The target is the Mor transcription activator domain-containing protein from Desulfovibrio vulgaris.

Target sequence: MMAYRNAAAVLPQHLLEEIQKHVDGAFLYIPRRQEQRRRWGENSPAREEMMRRDAAIVADYLEGERVRSLSERYHLSDKAIYRIIANRK

Starting antibody Fv, numbered sequentially along each chain: VH: DVQLVESGGGLVQPGGSRKLSCAASGFTFSSYVMHWVRQAPEMGLEWVAYITLQGKRKYYGDTVKGRFTISRDNPKNTLFLQMTSLRSEDTAMYYCARDPPVEATPENYFVYWGQGTSVTVSS VL: NIMLTQSPSSLAVSAGERVTMSCKSTQSLDTYDPDIILLAWYQQKPGQSPKLLIYWASNRASGVPDRFTGSGSGTDFTLTINSVQPEDLAVYYCHQDYDGWTFGGGTKLEIK

Backbone model:
């Protein structure tokens, strides 16, 4: 889940004041910009890290590494490694 | 027509060095993980070292770690084992062996072995 | 860290007899896939390089006669030769690559 971020610490004061004309004292979800916007969850920072990790695992496997070595390096169960390898299409 | 031919063995003094070669033919050498396995006289088999397709990773048995280096020259279809700080317990027949292709069927464990090259470490 | 213990260390039988030999692992060699058990058997005839007989505990390698049967899972494995032939004179090794690469000490089979 996204971590809480204080709007005053992130936004310029004039933008914060414009937002407060519509909503104040509340939590507000800010969608990603249109150029980065994807299907829900598709390109979140956590998903992007997982996709890079999975790609690195597949590349290591195709280079000839053993599942046990990958399990230790990436701190995943053998089952998770096999699943990642099986889904590499 | 897969062939693996080891060479470079012989008599070596303790503390000496030797580089073994394994010439491969009859297959796409760069597509296979390669191993060295050894067998001391009248003894069982001991795995020595393993190298990935492009040599990005190398793995060693505990008894040789720090003294032996596995390497490969894919354009020349050759696997190497550089041995240093040799001890009498390194006396053995040294085999190279081909791993299965990464995505191959399960029957491809060490199916192909060379005939071995003998290393004797003696004063 | 995985050790493989083979028994017996040697045995002698007459041609045509059934032979059973054991390999025991200090850790389970099972994987998440019940068909994948990371134990193999090799045959080494006198003066020859080892030859793969059995992979994944129970699957015969190509060209291996039906008389060779591998069985077992977890930590306990068996190689059986149902009707031993004179050409089966060899040392038989089990091997694991679940964690590291380890061979058992071997079982020497002699034909009376």
């Amino acid at each position: 889940m996204m971590a809480y971020r204080n709007a005053a610490a992130v936004l310029p004061q004039h933008l914060l004041e414009e937002i407060q004309k519509h909503v104040d004292g509340a939590f507000l979800y800010i969608p990603r910009r249109q150029e980065q916007r994807r299907r829900w969850g598709e390109n979140s920072p956590a998903r992007e890290e997982m996709m890079r990790r999975d790609a690195a695992i597949v590349a290591d496997y195709l280079e000839g590494e053993r599942v046990r070595s990958l399990s230790e390096r990436y701190h995943l169960s053998d089952k998770a490694i096999y699943r990642i390898i099986a889904n590499r299409k | 027509d897969v062939q693996l031919v080891e060479s470079g063995g012989g008599l070596v003094q303790p503390g000496g060095s030797r580089k073994l070669s394994c010439a491969a033919s009859g297959f796409t050498f760069s597509s296979y993980v390669m191993h060295w396995v050894r067998q001391a006289p009248e003894m069982g088999l001991e795995w020595v070292a393993y190298i990935t397709l492009q040599g990005k990773r190398k793995y060693y048995g505990d008894t040789v770690k720090g003294r032996f280096t596995i390497s490969r020259d894919n354009p020349k279809n050759t696997l190497f084992l550089q041995m240093t700080s040799l001890r009498s317990e390194d006396t053995a027949m040294y085999y190279c062996a081909r791993d299965p292709p990464v995505e191959a069927t399960p029957e491809n464990y060490f199916v192909y072995w060379g005939q071995g090259t003998s290393v004797t470490v003696s004063s | 860290n995985i050790m493989l213990t083979q028994s017996p260390s040697s045995l002698a039988v007459s041609a045509g007899e059934r032979v059973t030999m054991s390999c025991k692992s200090t850790q389970s060699l099972d994987t998440y896939d019940p068909d994948i058990i990371l134990l193999a058997w090799y045959q080494q005839k006198p003066g020859q390089s080892p030859k793969l007989l059995i992979y994944w505990a129970s699957n015969r390698a190509s060209g291996v006669p039906d008389r060779f049967t591998g069985s077992g899972s977890g930590t306990d494995f068996t190689l059986t030769i149902n009707s031993v032939q004179p050409e089966d004179l060899a040392v038989y090794y089990c091997h694991q690559d679940y964690d590291g690469w380890t061979f058992g000490g071997g079982t020497k089979l002699e034909i009376k």

All structures and binding effects here are computed estimates that only experiments could confirm.

The first design combines heavy Tyr50→Val and Tyr59→Thr with light Tyr32→Arg and Asp97→Asn, and is predicted to destabilize the complex severely. In the parent (the best design so far, here the starting antibody), Tyr50 hydrogen-bonds to the target's Gly64 backbone and Tyr59 to its Glu65 and Arg73. Tyr32 rests against target Lys79 and Tyr82, while Asp97 pairs with target Arg66. Three rings and a charge disappear together, and no reliable pose remains to apportion blame.

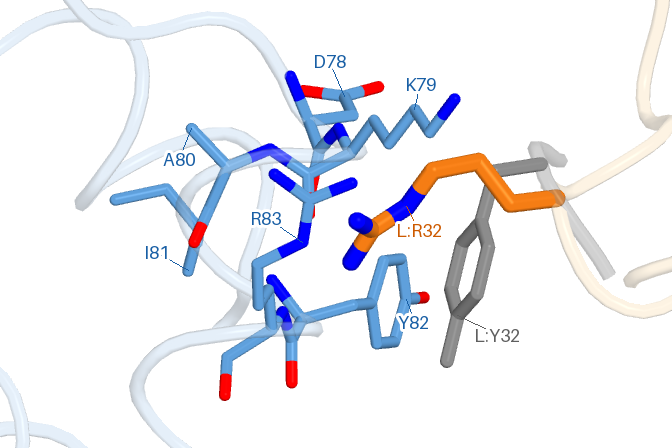
Light Tyr32→Arg is overlaid on the parent's pose near target Lys79 and Tyr82, with the old side chain gray, the new orange and the target blue. The close-ups each come from a single predicted structure, whose polar contacts are dashed; the text counts only contacts that most of the models share.

Heavy Val33→Ala, Leu53→Val, Tyr59→Val and Glu103→Ala together are predicted to be very harmful. The parent's Val33 touches target Gly64, Leu53 grips target Glu63 through backbone hydrogen bonds, and Glu103 forms a salt bridge with target Arg88. Every replacement is smaller, so lost packing may explain why the binder cannot be placed with confidence.

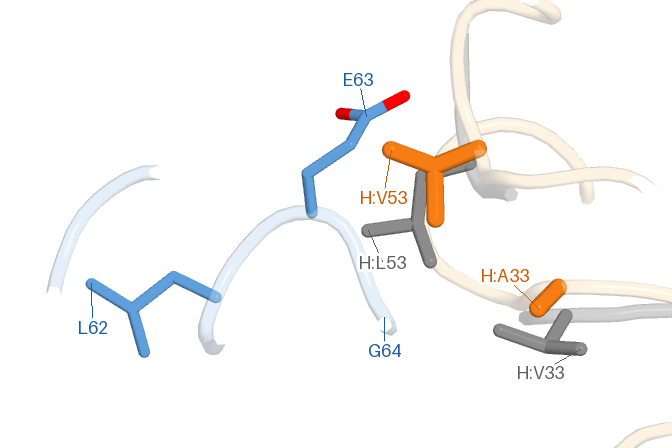
Heavy Leu53→Val and Val33→Ala are overlaid on the parent's pose beside target Leu62, Glu63 and Gly64.

Heavy Val33→Gly, Arg57→Ser and Glu103→Ile, with light Asp30→Thr, are predicted to stabilize the complex, and this design becomes the parent. Arg57 paired with target Glu65 but sat near the like charge of target Arg73. Ser57 hydrogen-bonds to Glu65 without that repulsion, a plausible benefit, though no swap is isolated. Ile103 gives up the salt bridge and only grazes target Arg88, and neither Gly33 nor Thr30 makes a steady contact. Nearby, heavy Thr52 gains packing on target Gly64, and light Thr31 on target Tyr82.

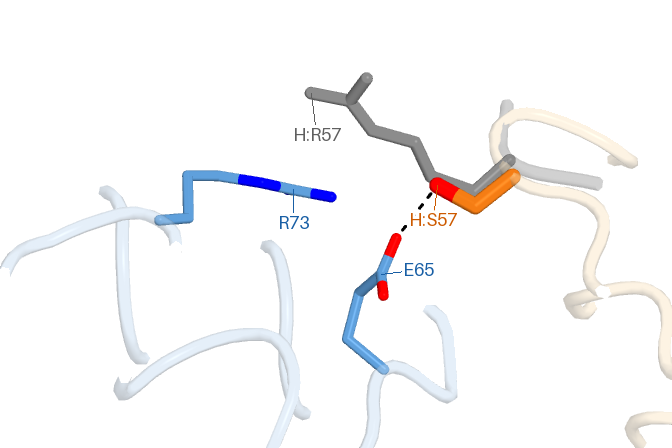
Heavy Arg57→Ser is shown with target Glu65 and Arg73.

With heavy Thr52→His, Gln54→Arg, Asp99→Lys and Val102→Ile, the complex is predicted to be strongly destabilized. Thr52 and Gln54 both hydrogen-bond to target Glu63 in the parent, and Val102 lies against target Tyr61 and Leu62. No trustworthy pose emerges, but one suspect is Lys99, which puts a positive charge where aspartate paired with target Arg66.

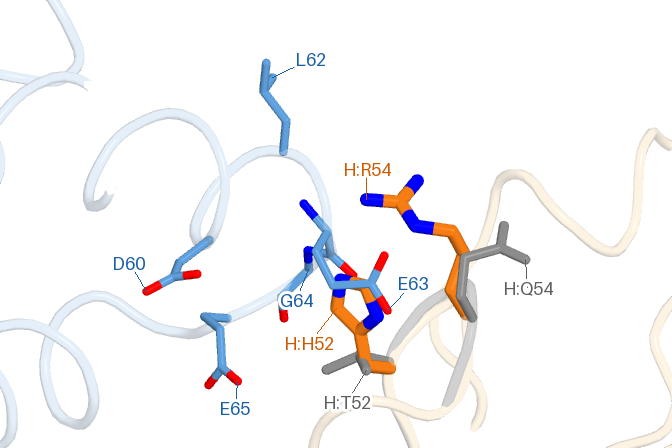
Heavy Thr52→His and Gln54→Arg are overlaid on the parent's pose near target Glu63, Gly64 and Glu65.

Heavy Thr52→Asn alone is predicted to be very harmful. Threonine in this CDR-H2 position hydrogen-bonds to target Glu63 and nestles against Gly64. Asparagine can also donate hydrogen bonds, yet the model finds no convincing pose, suggesting that threonine's compact shape matters more than polarity.

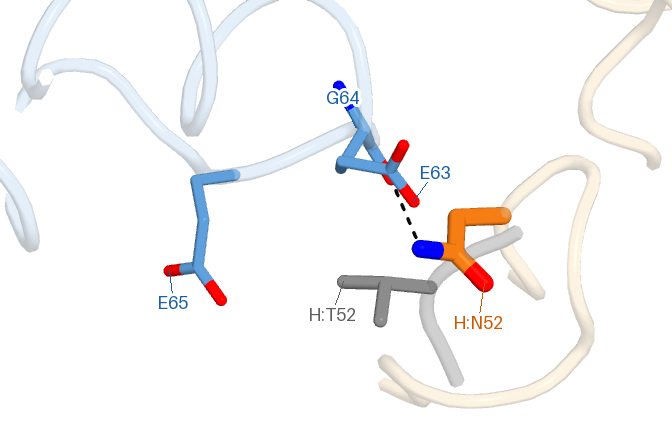
Heavy Thr52→Asn is shown with target Glu63, Gly64 and Glu65.

The next design, heavy Leu53→Ala, Lys56→Leu and Tyr59→Val, is predicted to destabilize the complex greatly. Leu53 and Lys56 flank target Glu63 in the parent, while Tyr59 reaches target Glu65 and Ser69. The swaps remove bulk, a positive charge and a hydroxyl beside this acidic stretch, and any of these losses could leave the pose unresolved.

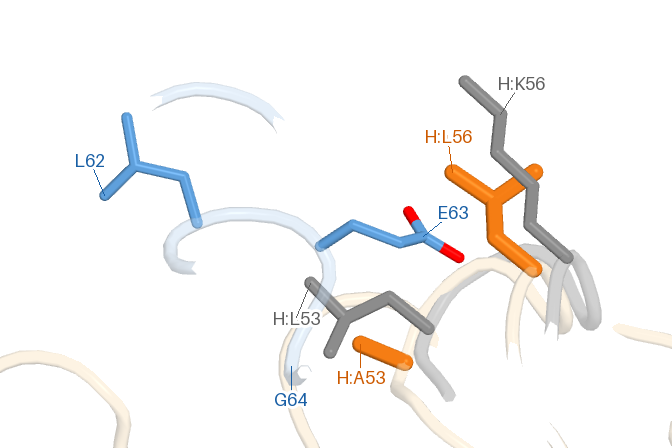
Heavy Leu53→Ala and Lys56→Leu are overlaid on the parent's pose around target Glu63.

Combining heavy Tyr50→Ser, Ser57→Asp and Tyr59→His with light Tyr32→Arg is predicted to be highly harmful, and yields no dependable pose. Serine is probably too short to make Tyr50's bond to target Gly64. Asp57 would bring a negative charge toward target Glu65, which both Ser57 and Tyr59 engage, and Arg32 replaces the ring against target Tyr82.

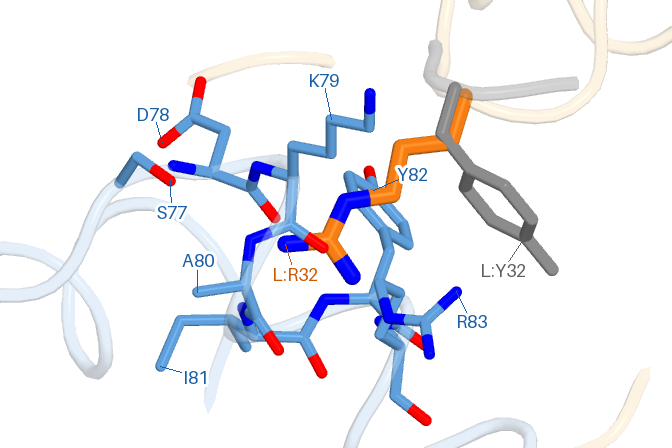
Light Tyr32→Arg is overlaid on the parent's pose near target Lys79, Tyr82 and Arg83.

Heavy Tyr50→Leu and Thr52→Asp, joined by light Tyr32→Ile and Trp101→Tyr, are predicted to destabilize the complex sharply. Leucine cannot supply the side-chain hydrogen bond to target Gly64, and Asp52 would face the like charge of target Glu63. The light swaps shrink the residues covering target Tyr82 and Arg66. With the pose uncertain, these remain only possible causes.

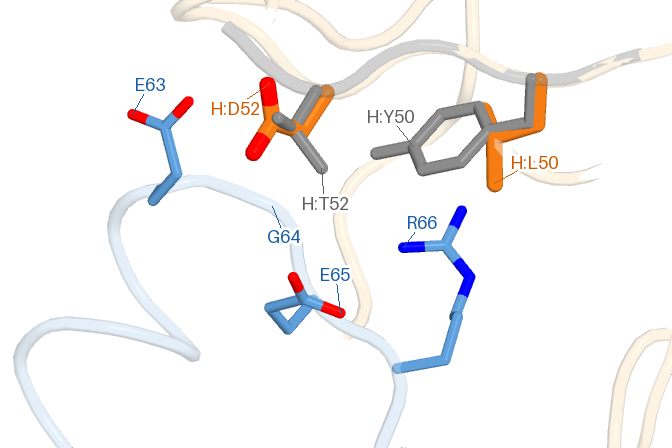
Heavy Thr52→Asp and Tyr50→Leu are overlaid on the parent's pose along target Glu63 to Arg66.

For heavy Val102→Phe with light Tyr32→Trp, Tyr98→Phe and Trp101→Leu, the predicted effect is again very harmful, with no credible pose. Larger rings may crowd target Tyr61 and Leu62 at heavy 102, and target Tyr82 at light 32. Phe98 lacks the hydroxyl that can bond to target Asp78, and Leu101 offers target Arg66 less surface.

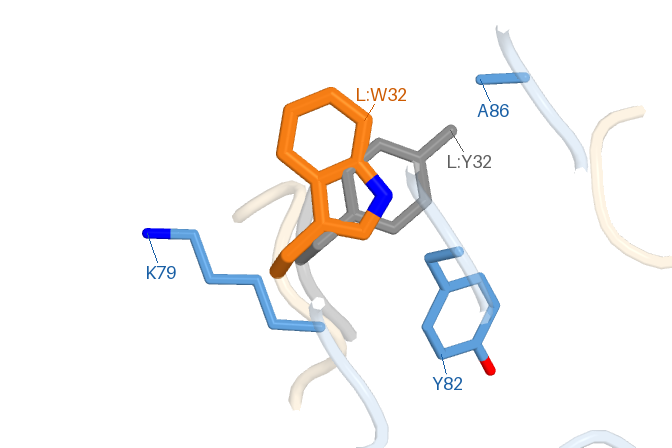
Light Tyr32→Trp is overlaid on the parent's pose with target Lys79, Tyr82 and Ala86.

Heavy Gln54→Lys and Val102→Ala, with light Gly100→Thr, are predicted to be helpful and are carried forward. Lys54 trades a backbone hydrogen bond for a salt bridge with target Glu63. Ala102 still packs against target Tyr61 and Leu62, and Thr100 brushes target Arg66. Heavy Thr52 and Leu53 each lose a hydrogen bond to Glu63, while heavy Tyr50 and Tyr59 gain contacts with Arg66. The charge pair and a smaller CDR-H3 residue may let the binder settle differently, but their shares cannot be separated.

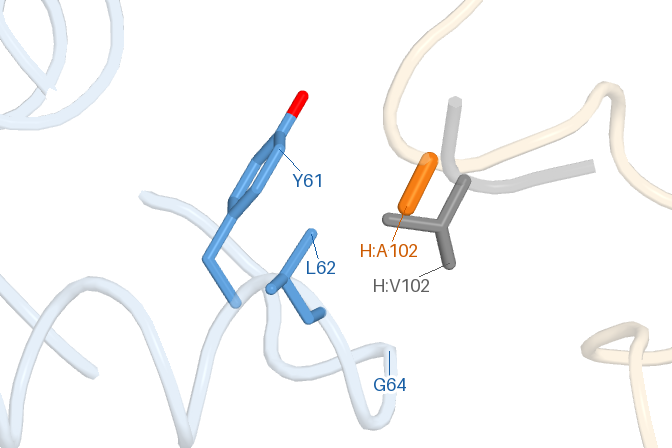
Heavy Val102→Ala is shown with target Tyr61, Leu62 and Gly64.

On its own, heavy Leu53→Tyr is predicted to destabilize the complex markedly. Tyrosine still touches target Glu63, but the hydrogen bond between their backbones is gone, and a new bond from light Thr30 to target Lys79 does not compensate. Leucine's shape apparently helps hold the two main chains together.

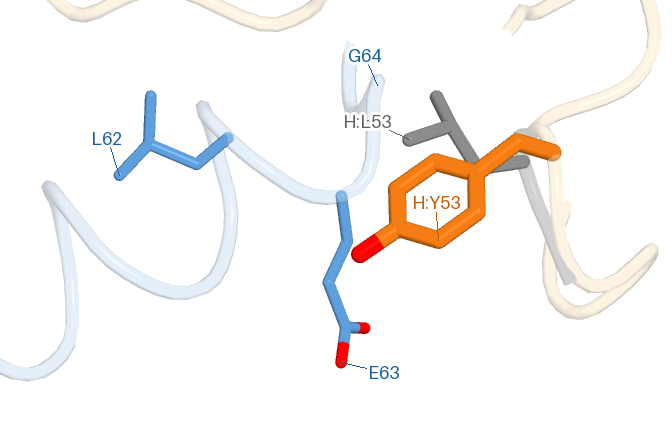
Heavy Leu53→Tyr is shown with target Leu62, Glu63 and Gly64.

A design with heavy Thr52→Leu and Ile103→Trp plus light Asp99→Glu is predicted to be very harmful. In the parent, Thr52 fits against target Gly64 and Glu65, Ile103 against target Leu62 and Arg88, and light Asp99 pairs with target Arg68. All three replacements are larger, so crowding could explain the lack of a settled pose.

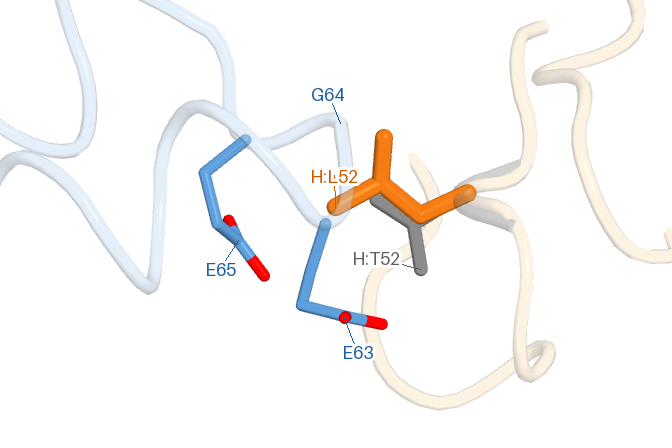
Heavy Thr52→Leu is overlaid on the parent's pose beside target Glu63, Gly64 and Glu65.

Heavy Thr52→Arg and Leu53→Asp, with light Tyr32→Leu and Tyr98→Phe, are predicted to destabilize the complex badly, leaving its arrangement unclear. The two heavy positions have each proved sensitive alone, and Asp53 would put an acid beside target Glu63. The light swaps also disturb the tyrosines covering target Asp78, Tyr82, Arg83 and Ala86.

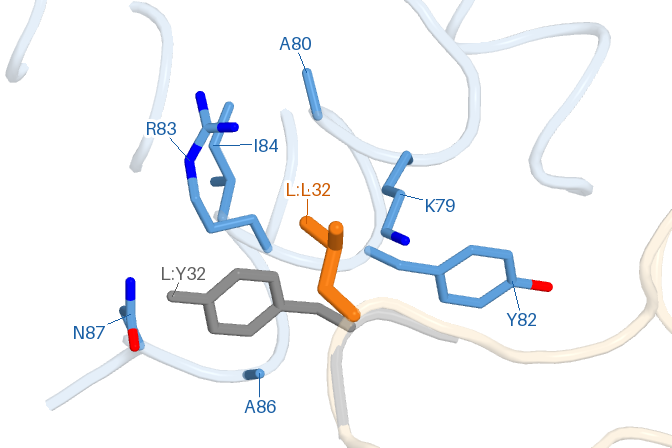
Light Tyr32→Leu is overlaid on the parent's pose near target Tyr82, Arg83 and Ala86.

The single swap light Leu38→Arg is predicted to stabilize the complex, giving a new parent. Leucine in this CDR-L1 position packed against target Tyr82, whereas the longer, polar arginine hydrogen-bonds to target Tyr61. Heavy Ile103 now also meets Tyr61, and light Tyr98 and Asp99 reach target Val67. These gains seem to outweigh the lost salt bridge between light Asp97 and target Arg66.

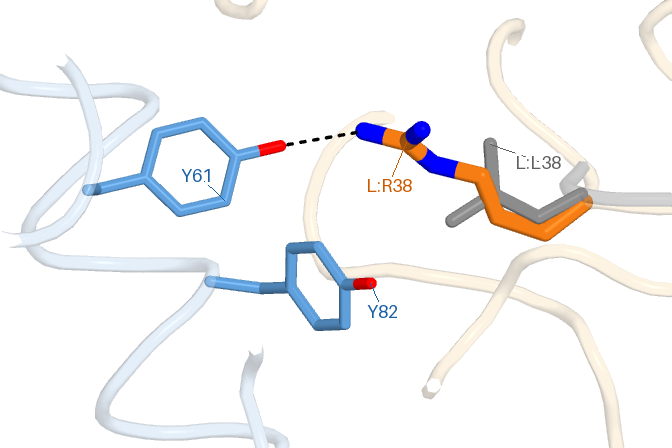
Light Leu38→Arg is shown with target Tyr61 and Tyr82.

Heavy Lys54→Gln and Ala102→Val, with light Asp35→Gly and Arg38→Leu, are predicted to be harmful. Light 35 has no steady contact either way, and the other swaps restore earlier residues. The older hydrogen bonds to target Glu63 return, but its salt bridge goes, as do the bond to target Tyr61 and the packing on target Val67. This supports the earlier gains as a group.

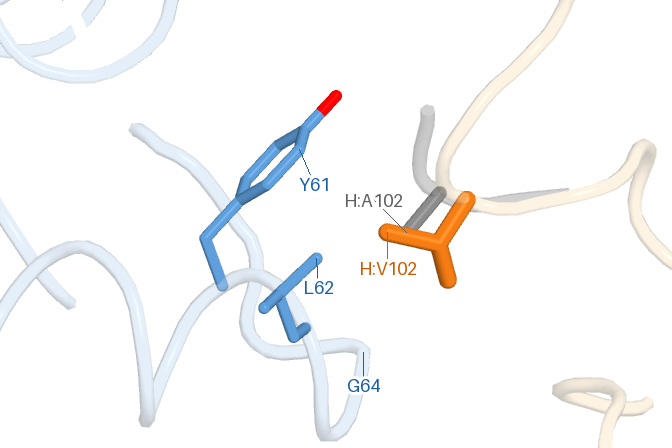
Heavy Ala102→Val is shown with target Tyr61, Leu62 and Gly64.

Light Thr30→Asp, Arg38→Ile and Tyr98→Arg are predicted to destabilize the complex strongly. The pose shifts, and Asp30 loses a faint contact with target Lys79. Arg98 forms a salt bridge with target Asp78 but gives up tyrosine's packing on target Val67 and Tyr82. Ile38 touches target Met1 and Tyr82 instead of bonding to Tyr61, which also loses heavy Ala102 and Ile103. Light Asp97 regains target Arg66, but charge pairs seem a poor exchange for this close fit.

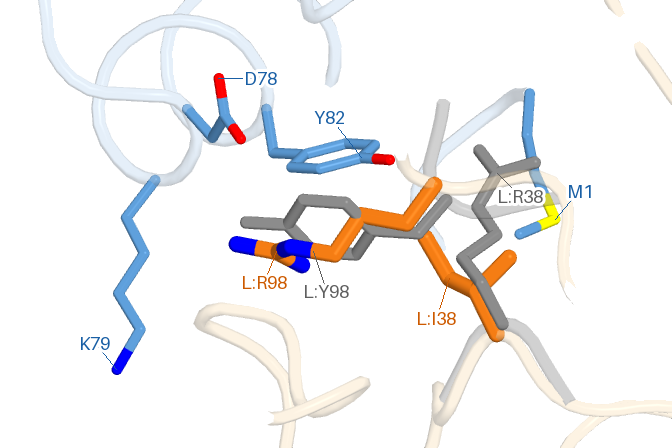
Light Tyr98→Arg and Arg38→Ile are shown with target Met1, Asp78, Lys79 and Tyr82, the old binder overlaid on the new pose.

The best design overall carries heavy Val33→Gly, Gln54→Lys, Arg57→Ser, Val102→Ala and Glu103→Ile, and light Asp30→Thr, Leu38→Arg and Gly100→Thr. It is predicted to be far better than the start, with a confidently modelled interface.

Its sequence: VH: DVQLVESGGGLVQPGGSRKLSCAASGFTFSSYGMHWVRQAPEMGLEWVAYITLKGKSKYYGDTVKGRFTISRDNPKNTLFLQMTSLRSEDTAMYYCARDPPAIATPENYFVYWGQGTSVTVSS VL: NIMLTQSPSSLAVSAGERVTMSCKSTQSLTTYDPDIIRLAWYQQKPGQSPKLLIYWASNRASGVPDRFTGSGSGTDFTLTINSVQPEDLAVYYCHQDYDTWTFGGGTKLEIK

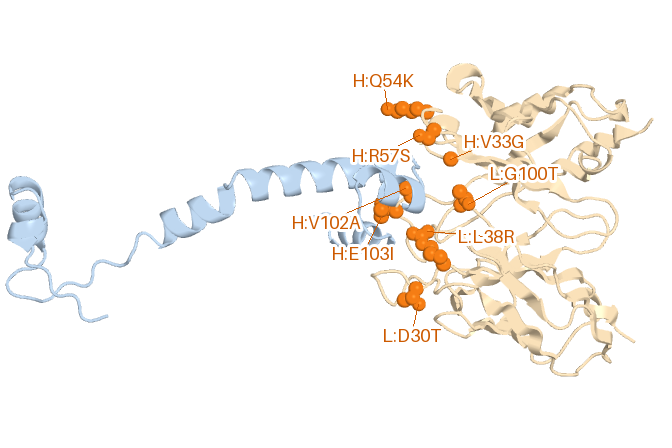
The whole final complex is shown with the target pale blue, the binder pale orange and side chains that differ from the start as orange spheres.

The predictions favor a close fit to the target's Glu63 to Arg66 stretch. That means compact threonine at heavy 52, leucine at 53, lysine at 54 facing Glu63, and small, neutral serine at 57 facing Glu65. Heavy Tyr50 and Tyr59 supply hydrogen bonds, and heavy Asp99 complements Arg66. Target Tyr61 and Leu62 suit modest nonpolar residues at heavy 102 and 103, with light Arg38 bonding to Tyr61, while the helix around target Tyr82 suits tyrosines at light 32 and 98. The clearest things to avoid are asparagine at heavy 52 and tyrosine at heavy 53. On weaker evidence from combined swaps, the predictions also discourage replacing interface tyrosines, enlarging the CDR-H3 contacts and placing like charges face to face.